Substitutions in a nanobody directed at arsenate reductase

The target was arsenate reductase from a Rhodospirillaceae bacterium: MIYMYGLKNCDSCRKAIKWLSTESIPLMFHDFSTQGLDPKKLDGWLIKTDWNVLLNRRSMTWRKIQDLKKQDLNKARARDLMLAHFNLIKRPVFEIQKKVLIGATLDIFNMIEKLNRR

The starting binder was a nanobody: QVQLVESGGGLVQPGGSLRLSCAASGFTLNNAFVNWYRQVPGQGLEWVTSINLFGPKEYADSVKGRFTVSRDNPKSTVSLQMNSLKPEDTGVYYCMAWTVEDIDNDHWGQGTQVTVSS

Structure prediction before any mutation:
Amino acid sequence: MIYMYGLKNCDSCRKAIKWLSTESIPLMFHDFSTQGLDPKKLDGWLIKTDWNVLLNRRSMTWRKIQDLKKQDLNKARARDLMLAHFNLIKRPVFEIQKKVLIGATLDIFNMIEKLNRR
Amino acid sequence: QVQLVESGGGLVQPGGSLRLSCAASGFTLNNAFVNWYRQVPGQGLEWVTSINLFGPKEYADSVKGRFTVSRDNPKSTVSLQMNSLKPEDTGVYYCMAWTVEDIDNDHWGQGTQVTVSS
Repeated sequence: MIYMYGLKNCDSCRKAIKWLSTESIPLMFHDFSTQGLDPKKLDGWLIKTDWNVLLNRRSMTWRKIQDLKKQDLNKARARDLMLAHFNLIKRPVFEIQKKVLIGATLDIFNMIEKLNRR
Repeated sequence: QVQLVESGGGLVQPGGSLRLSCAASGFTLNNAFVNWYRQVPGQGLEWVTSINLFGPKEYADSVKGRFTVSRDNPKSTVSLQMNSLKPEDTGVYYCMAWTVEDIDNDHWGQGTQVTVSS
């Protein structure tokens, strides 16, 4: 089972959805804006990947956060920011066979394809 | 033209059951993400359940184990079986669908009223 977490209106998420459809791969898609973000799910990702990798510093949401709140970040502070503002989570986040993969790059798609064939 | 029509709502006592139906026309369900939302009095629109690309299903925690979503592709319908209903389930239930080919266009039904009351 492949789970994808993100936003329907995000270009990377759209790219992934279209690729999965072309490959006829079943997908469980979770949209943060309509279905919310479970703190336990985010905590699980933070165990399997570094918070620096997961944090999206390229979003408009990131640019709107006060500079003081962005200084001296650690895992706990980044977690609190991502729970308050799901746009700060890089998208898409894939869960496949207990692995967490982030992004819609060719390398990620190749890994999904290999794992899905097992 | 894509159309969605819900039916099956009504008044039921706590602990009772209802089966909602969403009849779709103008697209094939195998390329669609189909969702149920509800408008609960005093609260905003709440996601209830989804049938995702090529069949995987997901449920909100508040309805897991009580609600079952299913799809009948030959009849172009999606059904929501609601068991062990609670007063908190009262609201207007909407089906919504979108397709991989037309991601930007959400198609909504008119809604069907569910009232759970003694």

Residues are numbered sequentially along each chain, without an antibody numbering scheme. The site comprised a target strand, Leu27 to His30, the loop leading into it, a helical face bearing Arg14, Ile17, Lys18 and Ser21, and nearby Lys8 and Gln35. The binder's CDR2 loop lay along the strand, while CDR3 met the helix and Lys8. All structures and binding effects described here were inferred by computation, not observed. Each design was built on, and compared with, the best one so far, called the template.

1. Bearing aspartate in place of Asn52 and glutamine in place of Glu58, the binder was predicted to bind more strongly. Asp52 kept the packing against target Met28 and the hydrogen bond to the Phe29 backbone. Gln58 still contacted target Met28 and Gln35, but traded a hydrogen bond to His30 for one to the Phe29 backbone. That extra tie to the strand may have helped, although neither substitution was tested alone. This design became the template.

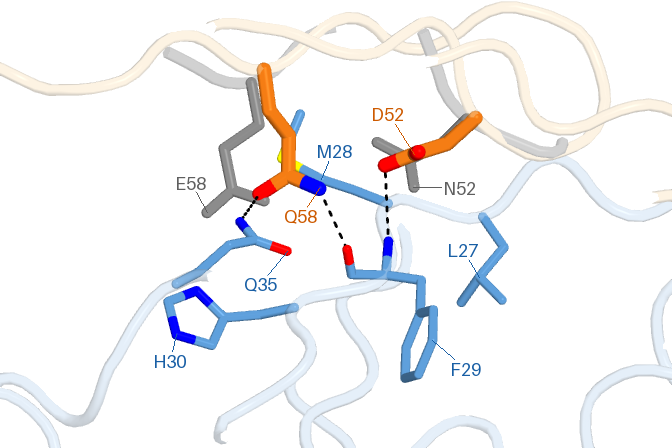
Asp52 and Gln58 near target Leu27 to His30 and Gln35, with old side chains gray, new ones orange and target residues blue. Only one of the repeated predictions is pictured each time, with dashes for its possible hydrogen bonds; a bond that most other predictions lack is treated as absent in the text.

2. With serine in place of Asp52, tyrosine in place of Leu53 and methionine in place of Phe54, the modelled binder held the target far less firmly. Ser52 hydrogen-bonded to the target's Leu27 backbone, abandoning Met28 and Phe29. Tyr53 lost leucine's packing on Leu20 and its backbone pairing with Leu27, bonding to the Ile25 backbone instead. Met54 no longer reached Ser21 or Ile25. Together, the substitutions apparently loosened CDR2's fit along the strand.

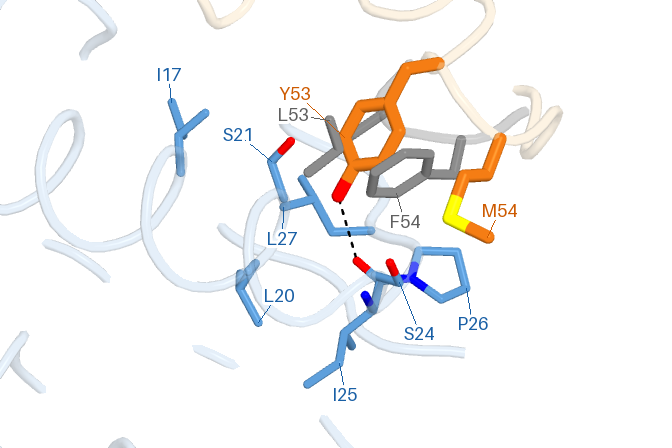
Tyr53 and Met54 beside target Leu20, Ser21 and Ser24 to Leu27.

3. For leucine in place of Gln58 and tyrosine in place of Asp104, the takeaway was a sharp deterioration in predicted binding. No reliable binding arrangement emerged. Leucine could not supply glutamine's hydrogen bonds to target Phe29 and Gln35, and tyrosine lacked the charge for the salt bridge with Arg14. Either loss could have been responsible.

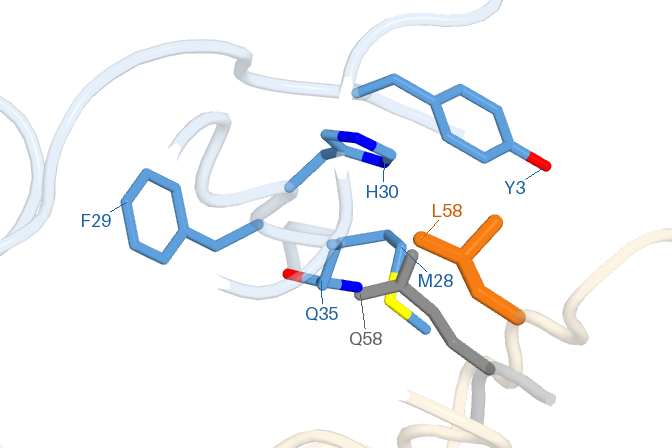
Leu58 with target Met28, Phe29, His30 and Gln35.

4. The variant with isoleucine in place of Val100 and leucine in place of Ile103 was expected to associate much less readily than the template. It could not be placed on the target with confidence. Val100 had rested against target Ile17, Lys18 and Ser21, and Ile103 against Lys8, Arg14 and Lys18. Both replacements stayed hydrophobic, so added bulk or altered branching may have spoiled a close fit.

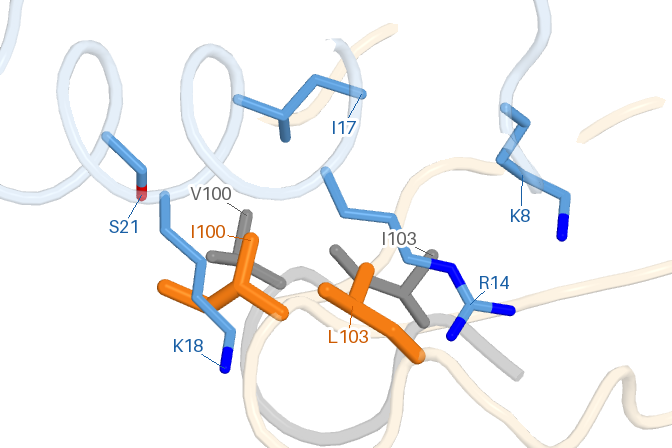
Ile100 and Leu103 among target Lys8, Arg14, Ile17, Lys18 and Ser21.

5. Once asparagine was introduced in place of Asp52 and alanine in place of Leu53, the computed interaction weakened greatly. The binder's position became uncertain. Asparagine had already been accommodated in the starting design, which cast suspicion on alanine: its methyl group would cover little of the surface that leucine had occupied on target Leu20, Ser21 and Leu27.

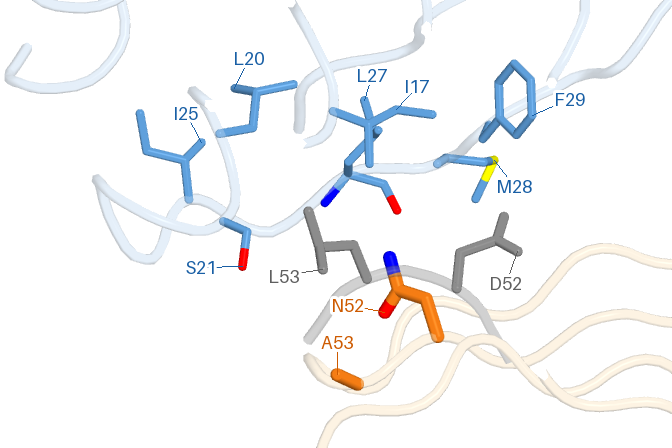
Asn52 and Ala53, overlaid on the template's pose, near target Leu20, Ser21 and Leu27 to Phe29.

6. Glycine in place of Phe54 seemed to hurt predicted binding. The aromatic ring had lain across target Ser21, Ser24, Ile25 and Pro26, whereas glycine only grazed Pro26. Since this substitution came alone, it suggested that covering the loop before the strand was worthwhile.

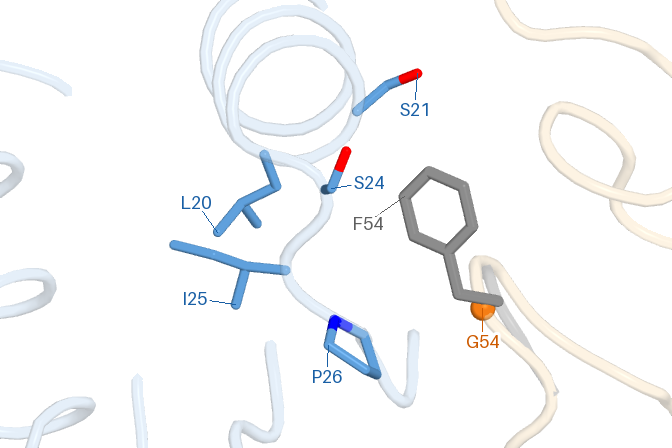
Gly54 opposite target Ser21, Ser24, Ile25 and Pro26.

7. Bearing proline in place of Ile103 and tyrosine in place of Asp106, the binder was predicted to bind far less strongly. Modelling gave no dependable complex. Ile103 had packed against the long side chains of target Lys8, Arg14 and Lys18, and Asp106 had formed a salt bridge with Lys8. Proline, which restricts the backbone and lacks an amide hydrogen, may have distorted CDR3, but its effect was not isolated.

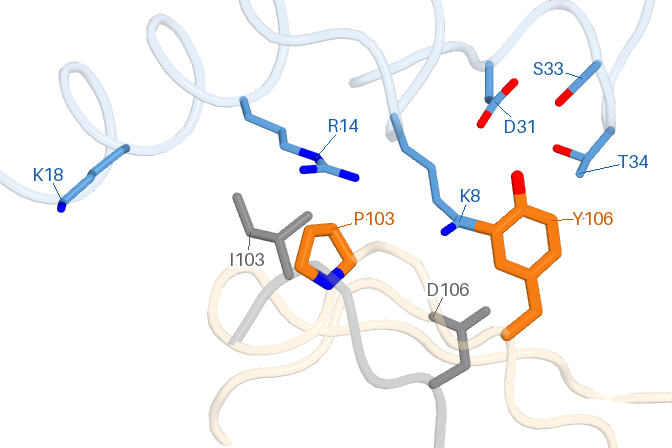
Pro103 and Tyr106 with target Lys8, Arg14 and Lys18.

8. With proline in place of Leu53 and methionine in place of Gln58, the binder's modelled hold was much less firm. No convincing orientation was found. Proline could have disrupted the backbone pairing with target Leu27, while methionine was a poor substitute for an amide that hydrogen-bonded to Phe29 and Gln35. Two attachments to the strand were thus threatened at once.

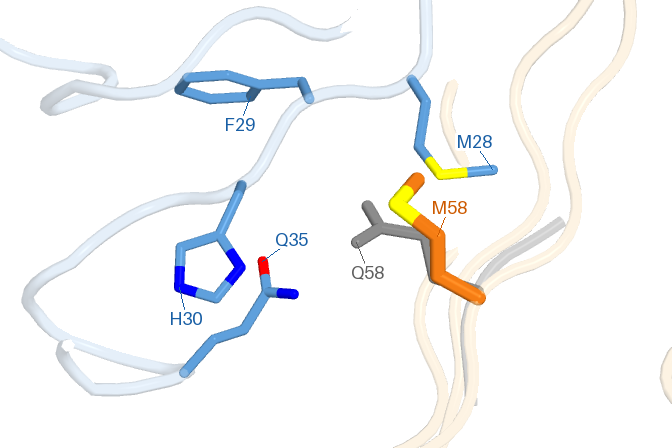
Met58, superimposed on the template's pose, beside target Met28 to His30 and Gln35.

9. The takeaway for tryptophan in place of Phe33, tyrosine in place of Asp52 and asparagine in place of Gln58 was that predicted binding fell steeply. The complex was left poorly defined. Phe33, in CDR1, had packed on target Ile17 and Phe29, and Asp52 on Met28. Larger rings might have crowded this area, and the shorter asparagine might have fallen short of glutamine's hydrogen-bond partners.

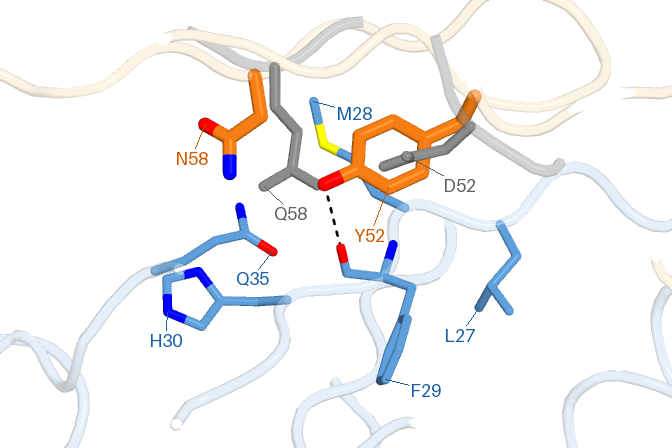
Tyr52 and Asn58 along target Leu27 to His30, with Gln35.

10. The variant with glycine in place of Asp52 was expected to associate about as readily as the template. Glycine lost the hydrogen bond to target Phe29 and only brushed Leu27 and Met28. Binder Phe33 left Ile17 and packed on those two strand residues, while framework Tyr37 gained a hydrogen bond to target Thr34. Binder Leu53 lost its contacts with Leu20 and Ser21. Gains and losses apparently balanced, and the template was retained.

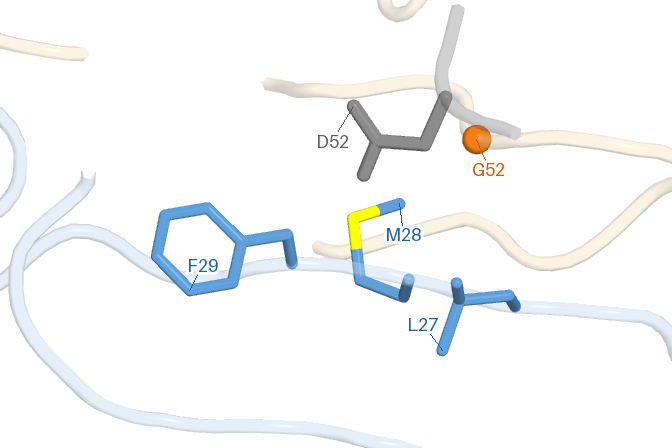
Gly52 facing target Leu27, Met28 and Phe29.

11. Once valine stood in place of Pro56, the computed interaction became much weaker. No trustworthy pose remained. Proline had nestled against target Met1, Pro26, Leu27 and Met28. Valine is similarly sized and also nonpolar, so proline's ring shape, or its restraint of the CDR2 backbone, probably mattered.

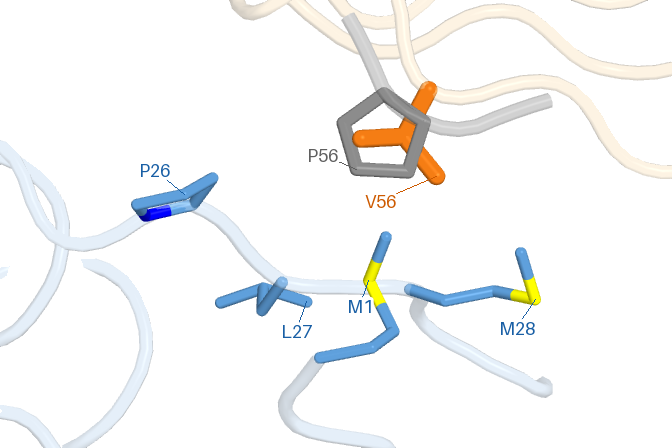
Val56 with target Met1, Pro26, Leu27 and Met28.

12. Glutamine in place of Asn31, histidine in place of Phe33 and asparagine in place of Asp52 together seemed to hurt predicted binding badly. The binder found no well-defined position. Asn31 had made no persistent contact, and Asn52 had been tolerated earlier. The likeliest cause was therefore histidine, smaller and more polar than the phenylalanine that had met hydrophobic target Ile17 and Phe29, though this was not tested separately.

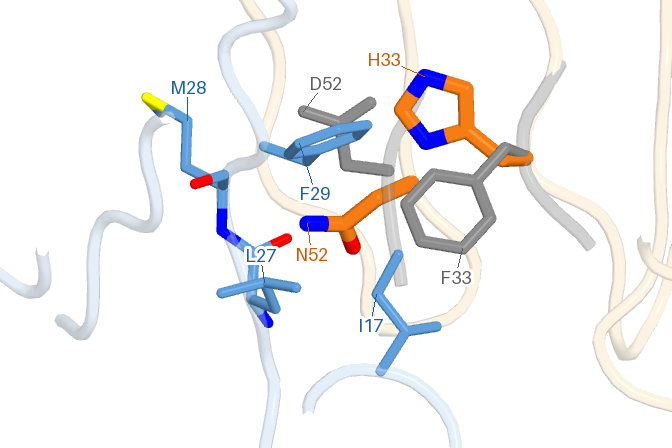
His33 and Asn52, laid onto the template's pose, near target Ile17 and Leu27 to Phe29.

13. Bearing histidine in place of Asp52, the binder was predicted to bind less strongly. Histidine kept aspartate's contacts and added packing on target Phe29, and binder Asn31 gained a hydrogen bond to Ser21. However, binder Trp47, Leu53 and Pro56 lost contact with target Gln35, Leu20 and Leu27, respectively. The ring may have made room for itself at its neighbors' expense.

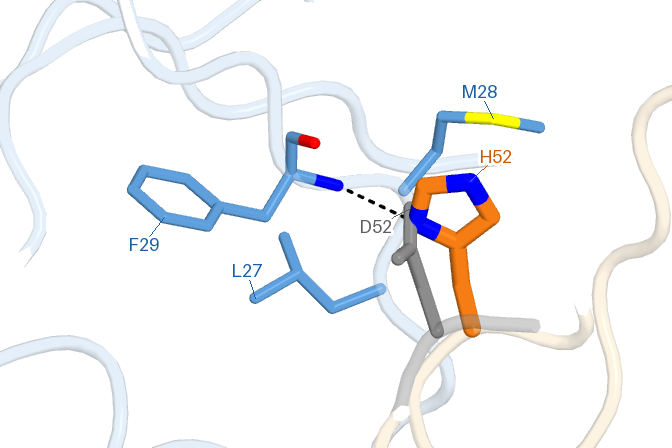
His52 against target Leu27, Met28 and Phe29.

14. With tyrosine in place of Leu53, glutamine in place of Pro56 and phenylalanine in place of Trp98, the modelled binder held on far less firmly. Its placement was unreliable. The substitutions enlarged the residue against target Leu27, removed the proline beside Met1 and Pro26, and shrank the ring packing on Lys8 and Phe29. Losing proline had been very costly on its own and might have sufficed here.

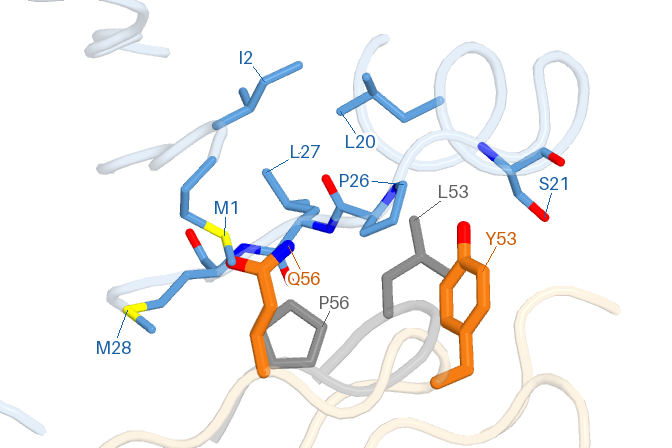
Tyr53 and Gln56, overlaid on the template's pose, with target Met1, Leu20, Ser21 and Pro26 to Met28.

15. For asparagine in place of Asp106, the takeaway was that predicted binding improved. The salt bridge with target Lys8 became a neutral hydrogen bond, and binder Ile103 stopped packing on that lysine. These contacts did not explain the gain, although an amide generally costs less to remove from water than a carboxylate. This design became the template.

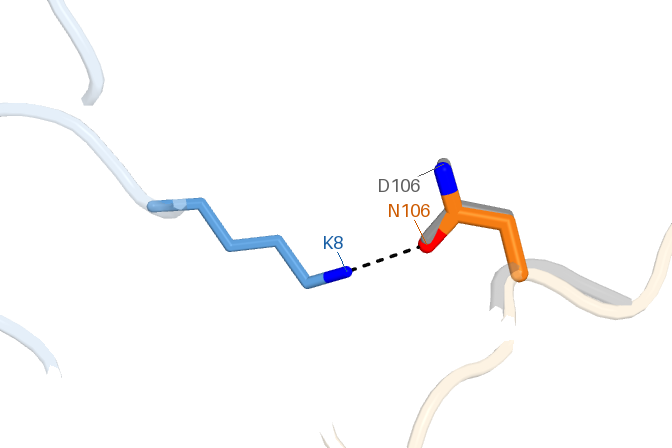
Asn106 beside target Lys8.

16. The variant with leucine in place of Asn35, glycine in place of Asp52 and glutamate in place of Gln58 was expected to associate more readily than the template. Binder Leu35 packed on target Gln35, where asparagine had made no lasting contact. Glu58 kept Met28 but exchanged hydrogen bonds to Phe29 and Gln35 for packing and a hydrogen bond with His30. The shifts of binder Phe33, Tyr37 and Leu53 seen in design 10 recurred. Because glycine alone had been neutral, the gain probably involved Leu35, Glu58 or the combination. All three were carried into the new template.

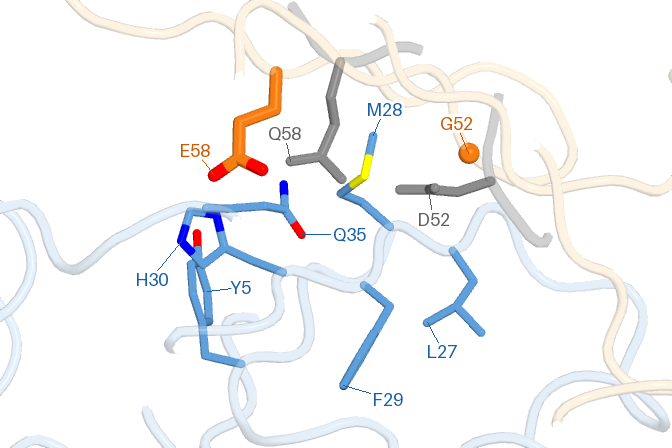
Gly52 and Glu58 with target Leu27 to His30 and Gln35.

17. Once tyrosine was introduced in place of Asn106, the computed interaction persisted essentially unaltered. Packing against target Lys8 replaced the hydrogen bond and apparently served about as well. This tolerance pointed toward Pro103 as the main problem in design 7, although the templates differed. Asn106 was kept.

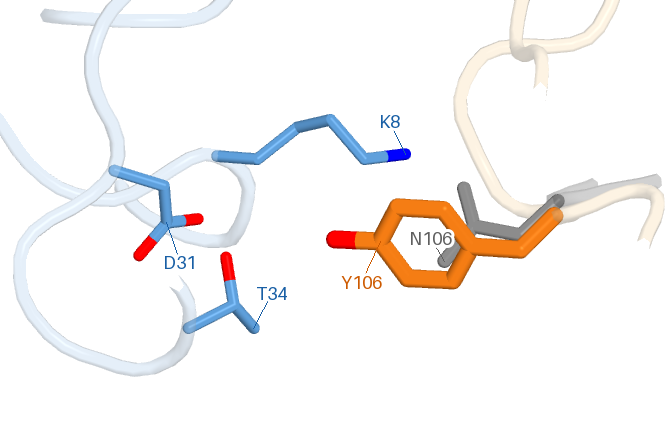
Tyr106 near target Lys8, Asp31 and Thr34.

18. Tryptophan in place of Pro56 and methionine in place of Lys57 seemed to hurt predicted binding severely. No credible complex was obtained. Pro56 had fitted among target Met1, Tyr3, Pro26, Leu27 and Met28, and Lys57 had hydrogen-bonded to Tyr3 through its backbone. Methionine could in principle preserve that bond, making the bulky replacement of proline the likelier cause.

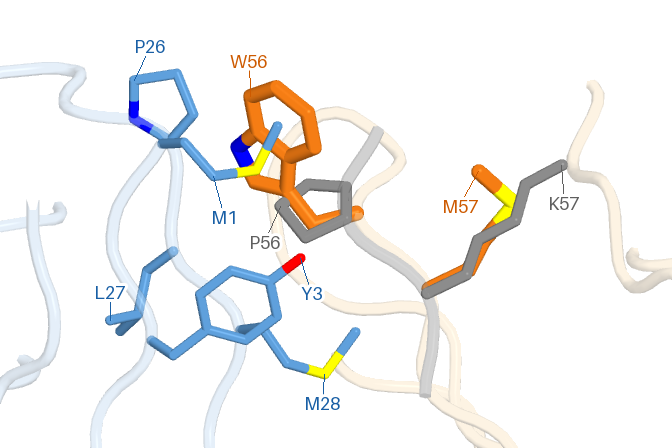
Trp56 and Met57 with target Met1, Tyr3 and Pro26 to Met28.

Design 16 was the best overall, with a confidently modelled interface and far better predicted binding than the start. It differed from the start at Leu35, Gly52 and Asn106, position 58 having returned to glutamate.

Its sequence was: QVQLVESGGGLVQPGGSLRLSCAASGFTLNNAFVLWYRQVPGQGLEWVTSIGLFGPKEYADSVKGRFTVSRDNPKSTVSLQMNSLKPEDTGVYYCMAWTVEDIDNNHWGQGTQVTVSS

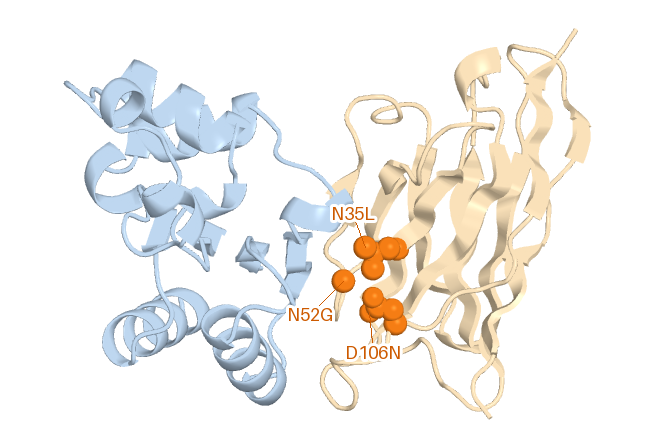
The final complex, with the target pale blue, the binder pale orange and side chains that differ from the start as orange spheres.

Against this target, the predictions favored a binder fitted closely along the Leu27 to His30 strand. Single substitutions supported the binder's rigid Pro56 and the large Phe54 side chain over the adjoining target loop. Evidence from combined substitutions favored keeping binder Leu53 paired with the strand, hydrophobic Phe33 and Trp98 against target Phe29, and a hydrogen-bonding glutamate or glutamine at position 58. It likewise favored binder Val100 and Ile103 on the helix, with acidic Asp104 opposite target Arg14.

The predictions left more freedom elsewhere. Binder position 52 accepted glycine, aspartate or asparagine. At 106, neutral asparagine was preferred to aspartate beside target Lys8, and tyrosine did about as well as asparagine. Leucine at binder position 35 added packing, though its own benefit was not isolated. The changes to avoid were replacing Pro56, stripping the side chain from 54, putting a ring at 52 and, less certainly, introducing proline at 53 or 103.